The target is a DNA-binding protein of the YbaB/EbfC family. The site considered here is a mostly helical surface that mixes nonpolar, polar and charged side chains.

Target sequence: MSHPAPYPVRLADEITRQLGQLSDHLSQLPPPQAAQVIARVLDPDNGVLGGVTHLVITGSHFAKSEAERGALPAEVWLAMGRAANELHDISLDLDEHQDLLQHLGTRPATSAAKPPAPAPLVVRRRR

The starting design, a 94-residue minibinder: PSKSEIAEALKKEFLKFLKENPNASNEEVAKFFIDFFREQGFDITEYEIEQTRFSAFMIYKAFKRARSHGDLAKFKKHLKKGIEFFLTLALGMN

Every complex described here is a computed model, and every binding outcome is predicted from those models rather than measured. Each variant makes its swaps in the binder that is the running best at that point.

## Variant 1

Q: The starting design has no reliable placement on the target, so its contacts are unknown. Does it lose affinity with glutamine 51 to tyrosine and serine 55 to asparagine, both in helix 3?

A: Yes, predicted affinity falls, and both swaps are dropped. Placement stays uncertain, and neither swap can be blamed alone.

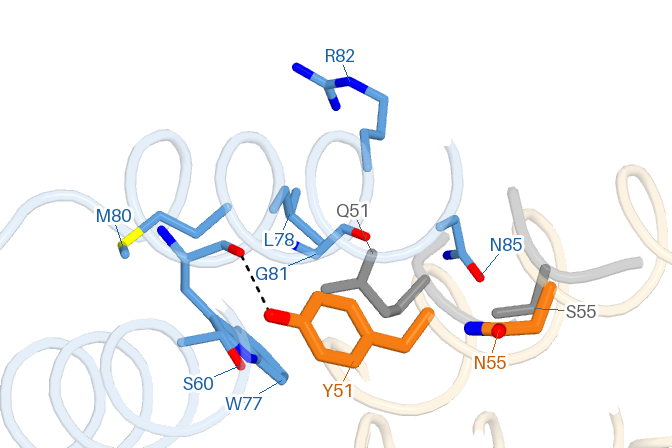
Glutamine 51 to tyrosine and serine 55 to asparagine, with old side chains gray, new ones orange, and target residues, including Trp77 and Asn85, blue. Here and below, any dashes link polar atoms that lie close in one sampled model; the description keeps to bonds found in a majority of the models.

## Variant 2

Q: What happens to binding if we go with tyrosine 47 to glutamine and lysine 61 to isoleucine, also helix 3 positions with unknown contacts?

A: Predicted binding gets weaker, so the start remains the running best. There is no dependable model of the interface to explain why.

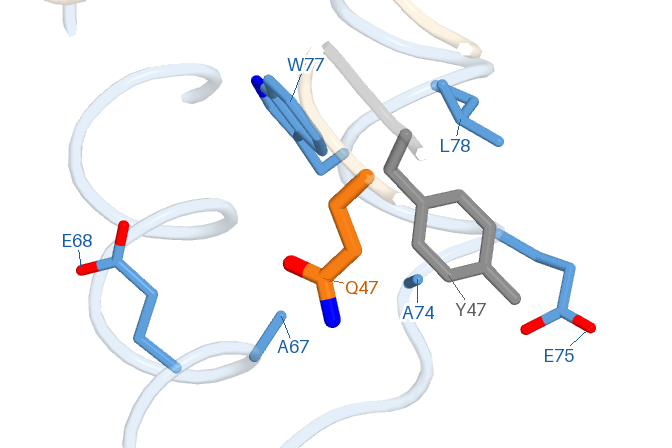
Tyrosine 47 to glutamine, with target Ala74, Trp77 and Leu78.

## Variant 3

Q: Is phenylalanine 85 to histidine, at a helix 4 position with no known partner, a gain-of-affinity swap?

A: No, predicted affinity is about unchanged, and the swap is left behind. With this more polar ring, the binder's placement is still unresolved.

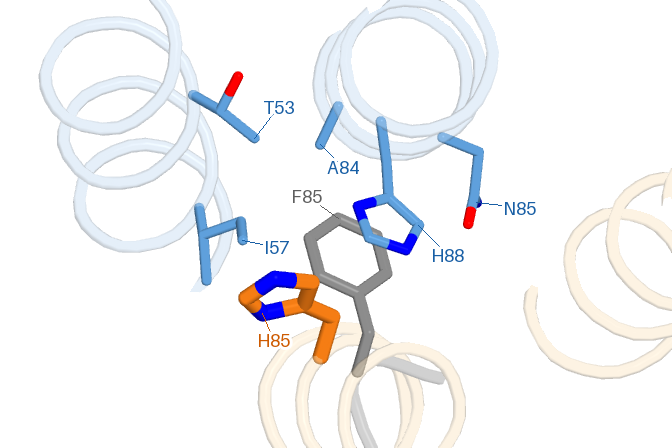
Phenylalanine 85 to histidine, with target Ile57 and His88.

## Variant 4

Q: Farther along helix 4, the contacts of Leu91 are also unknown. Does the leucine 91 to phenylalanine variant lose affinity?

A: No, predicted affinity is roughly preserved. The binder still finds no clear seat, and leucine stays.

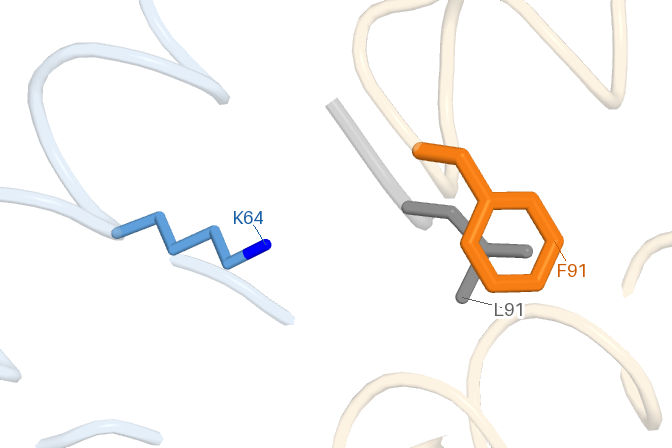
Leucine 91 to phenylalanine, with target Lys64.

## Variant 5

Q: Binder Phe85 still has no established contacts. What happens if we go with phenylalanine 85 to isoleucine?

A: Predicted binding improves, and this becomes the running best. The binder now has a defined position, with Ile85 against target Ile57 and His88. A branched aliphatic chain may fit there more easily than the rings of phenylalanine or histidine.

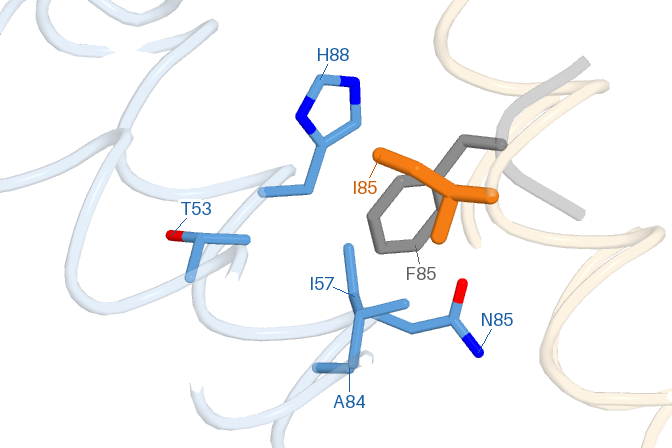
Phenylalanine 85 to isoleucine, with target Ile57 and His88.

## Variant 6

Q: Binder Ile85 rests on target Ile57 and His88. Is isoleucine 85 to glutamine a gain-of-affinity swap?

A: No, computed affinity is about the same, so isoleucine stays. Gln85 touches only Ile57, and binder Lys81 and Leu89 lose some packing, while binder Gln51 gains a hydrogen bond to the target's Trp77 backbone. Avoiding a ring may matter more here than being nonpolar.

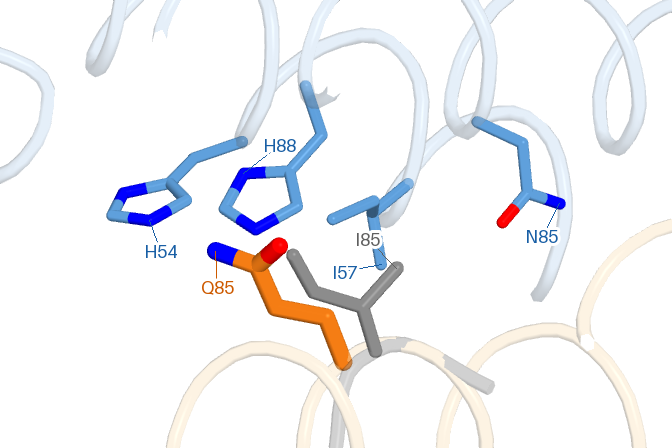
Isoleucine 85 to glutamine, with target Ile57 and His88.

## Variant 7

Q: In helix 3, Ser55 hydrogen-bonds to target Asn85. Does the serine 55 to lysine variant lose affinity?

A: Yes, predicted affinity drops sharply, and serine is kept. The binder can no longer be placed reliably. A long, charged chain probably cannot fit where the small hydroxyl sits.

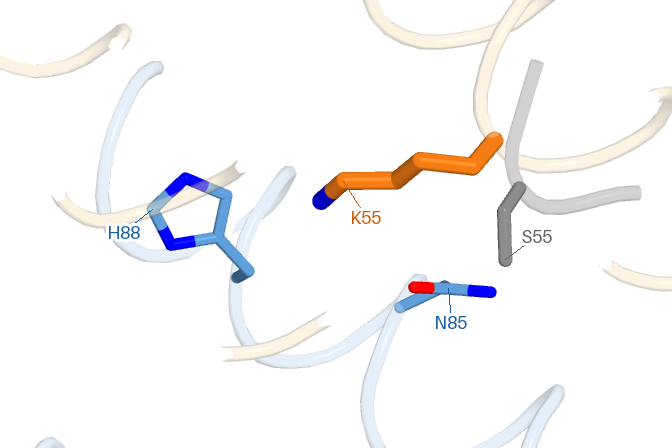
Serine 55 to lysine, with target Asn85 and His88.

## Variant 8

Q: Phe86 in helix 4 makes no lasting contact with the target. What happens if we go with phenylalanine 86 to glutamine?

A: Predicted binding improves greatly, and the swap joins the running best. Gln86 has no consistent partner either, but binder Glu50 now packs against target Leu78, and binder Gln51 hydrogen-bonds to target Asn85. The effect seems indirect, perhaps through how the binder's helices settle together.

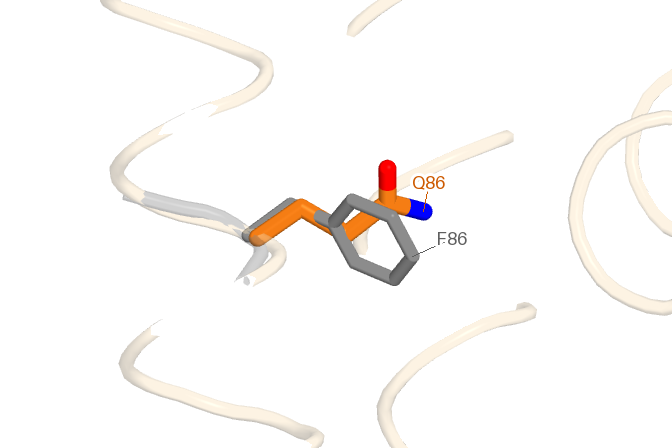
Phenylalanine 86 to glutamine, with no target residue near enough to draw.

## Variant 9

Q: Ala90 in helix 4 just grazes target Lys64 and Trp77. Is alanine 90 to leucine a gain-of-affinity swap?

A: No, it greatly reduces predicted affinity and is discarded. The Leu90 backbone hydrogen-bonds to Lys64, but binder Gln51 trades target Asn85 for Trp77 and Leu78, and binder Arg65 loses its salt bridge to target Asp93. The added bulk may shift the whole interface.

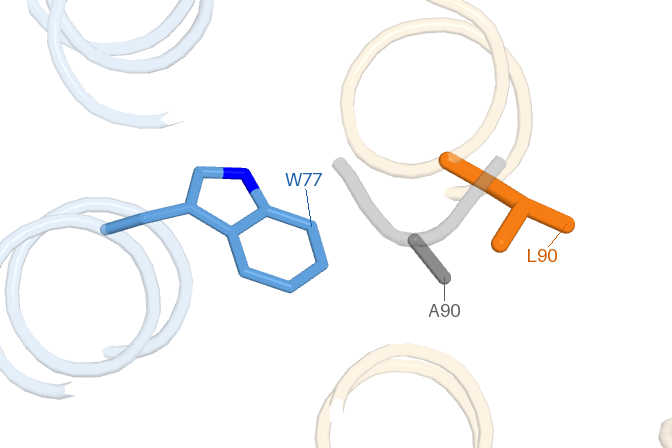
Alanine 90 to leucine, with target Trp77.

## Variant 10

Q: In helix 4, Asp71 has no regular target partner, and Gly82 only brushes target His88. Is affinity lost with aspartate 71 to threonine and glycine 82 to serine?

A: No, the variant gains predicted affinity and becomes the running best. Thr71 packs against and hydrogen-bonds to target Glu96, and Ser82 hydrogen-bonds to His88, though binder Arg65 gives up a salt bridge to Glu96. Removing a negative charge near an acidic patch may also help, but the two swaps' effects cannot be separated.

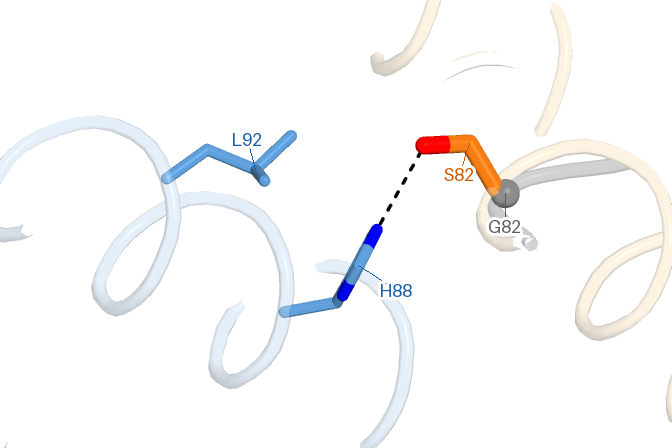
Glycine 82 to serine, with target His88 and Leu92.

## Variant 11

Q: Binder Ser55 still hydrogen-bonds to target Asn85. What happens if we go with serine 55 to histidine?

A: Predicted binding gets much weaker, so serine stays. His55 leans on Asn85 without the hydrogen bond, and binder Thr88 loses contact with target Ile57. Together with the lysine result, this suggests a tight spot suited to a small polar group.

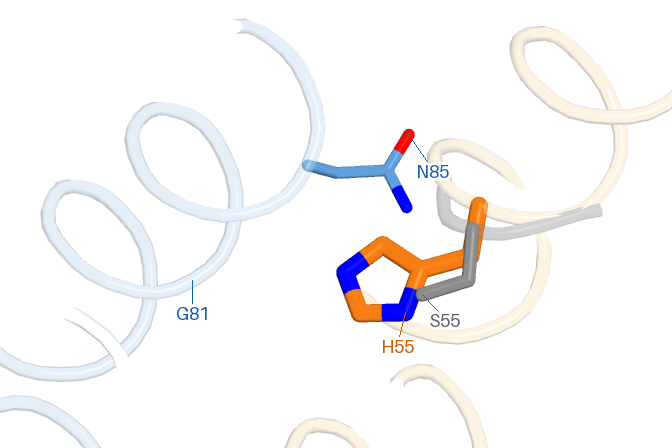
Serine 55 to histidine, with target Gly81 and Asn85.

## Variant 12

Q: Arg65 in helix 3 forms salt bridges with target Asp89 and Asp93 and hydrogen-bonds to the Asp89 backbone. Is arginine 65 to histidine a gain-of-affinity swap?

A: No, it cuts predicted affinity steeply, and arginine is retained. His65 hydrogen-bonds to target Glu96 instead, while binder His69 loses its own bond there. Shorter and mostly neutral, histidine probably lacks the reach and charge these aspartates call for.

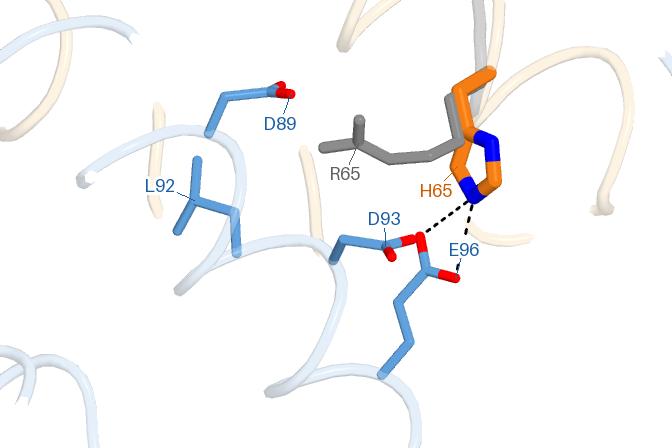
Arginine 65 to histidine, with target Asp89, Asp93 and Glu96.

## Variant 13

Q: Asn26 in helix 2 has no persistent target contact. Does the asparagine 26 to aspartate variant lose affinity?

A: No, predicted affinity is about preserved, and the running best stands. Asp26 makes no lasting contact either, which likely explains why its charge matters little.

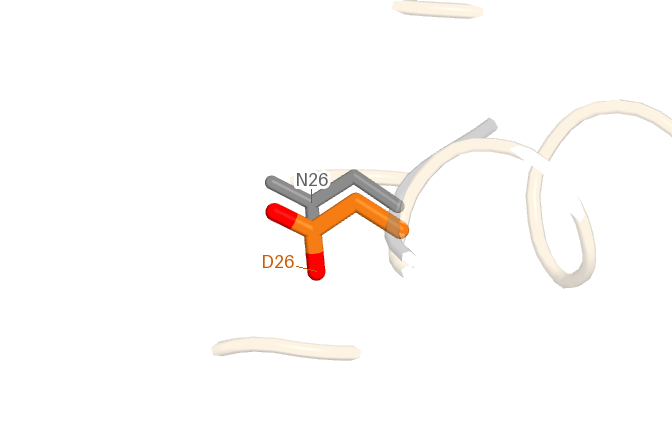
Asparagine 26 to aspartate, with no target residue close enough to show.

## Variant 14

Q: Ala66 in helix 3 lightly touches target Glu96. What happens if we go with alanine 66 to serine?

A: Very little; predicted binding is roughly unchanged, and alanine stays. Ser66 also only skims Glu96, so its hydroxyl apparently adds nothing useful.

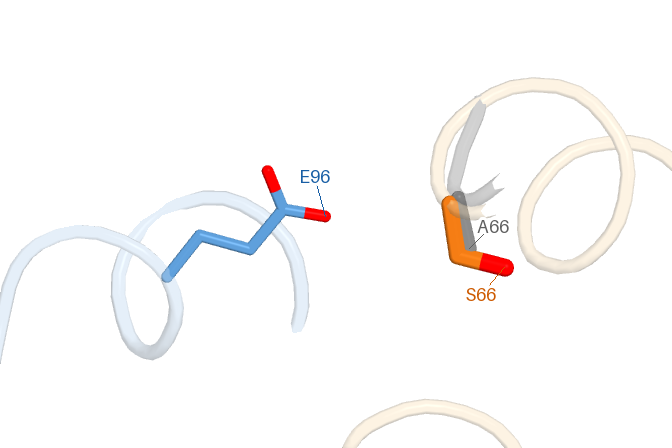
Alanine 66 to serine, with target Glu96.

## Variant 15

Q: Tyr47 in helix 3 lies against target Ala74, Trp77 and Leu78, while His78 in helix 4 touches target Leu92 and hydrogen-bonds to target Asp95. Do tyrosine 47 to alanine and histidine 78 to aspartate together raise affinity?

A: No, predicted affinity is about unchanged, and neither is carried forward. Ala47 reaches only Trp77, and Asp78 keeps Leu92 but puts a negative charge near Asp95. New packing of binder Lys74 against target Asp95 and Glu96 may compensate, though the contacts do not fully explain this tolerance.

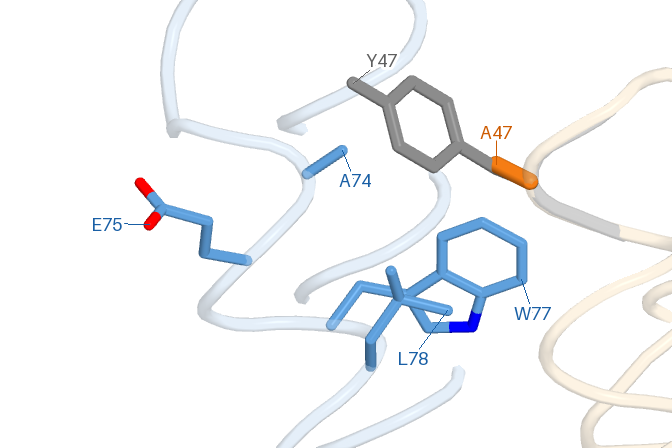
Tyrosine 47 to alanine, with target Ala74, Trp77 and Leu78.

## Variant 16

Q: Binder Ala90 makes only glancing contact with target Lys64 and Trp77. Does the alanine 90 to glutamate variant lose affinity?

A: Yes, much of the predicted affinity is lost, and alanine stays. Glu90 grazes Lys64 without forming a salt bridge. Since nonpolar leucine also fares badly, size is a likelier cause than charge.

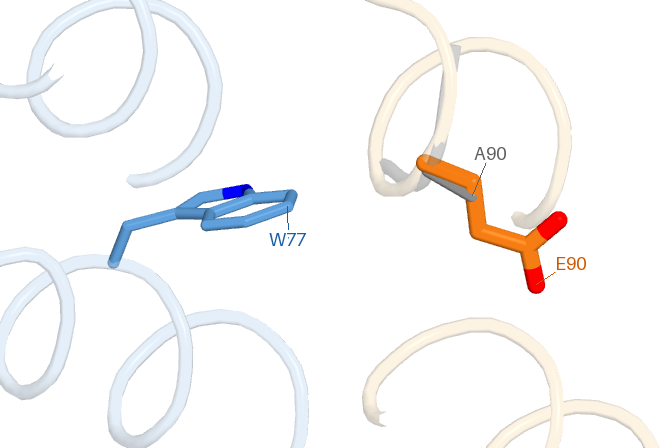
Alanine 90 to glutamate, with target Trp77.

## What the predictions favor

The overall best is variant 10, which combines phenylalanine 85 to isoleucine, phenylalanine 86 to glutamine, aspartate 71 to threonine and glycine 82 to serine. It is predicted to bind far better than the start, through a confidently modelled interface.

Its sequence: PSKSEIAEALKKEFLKFLKENPNASNEEVAKFFIDFFREQGFDITEYEIEQTRFSAFMIYKAFKRARSHGTLAKFKKHLKKSIEIQLTLALGMN

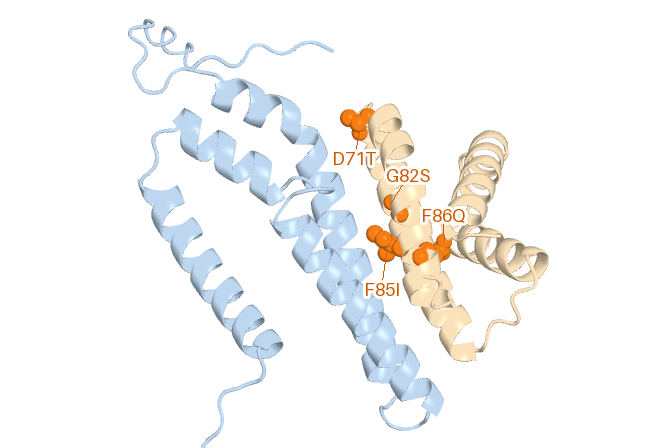
The whole final complex, with the target pale blue, the binder pale orange, and side chains that differ from the start as orange spheres.

Binder helices 3 and 4 carry the interface. Opposite the target's acidic Asp89, Asp93, Asp95 and Glu96, the predictions favor positive charges and hydrogen-bonding groups. Binder Arg65 has the clearest support, with Lys61, His69, Thr71 and Lys74 alongside it. Binder Ile85, Thr88 and Leu89 cover target Ile57, and binder Ser82 hydrogen-bonds to target His88. Binder Tyr47 and Gln51 lie over target Trp77 and Leu78, although the tyrosine ring appears dispensable in one paired swap.

The predictions also favor a small serine at binder position 55 to meet target Asn85, a compact alanine at 90, isoleucine or glutamine at 85, and glutamine over phenylalanine at 86, even without direct contact. They argue against bulk at 55 or 90, rings at 85, and giving up the long, positive side chain at 65.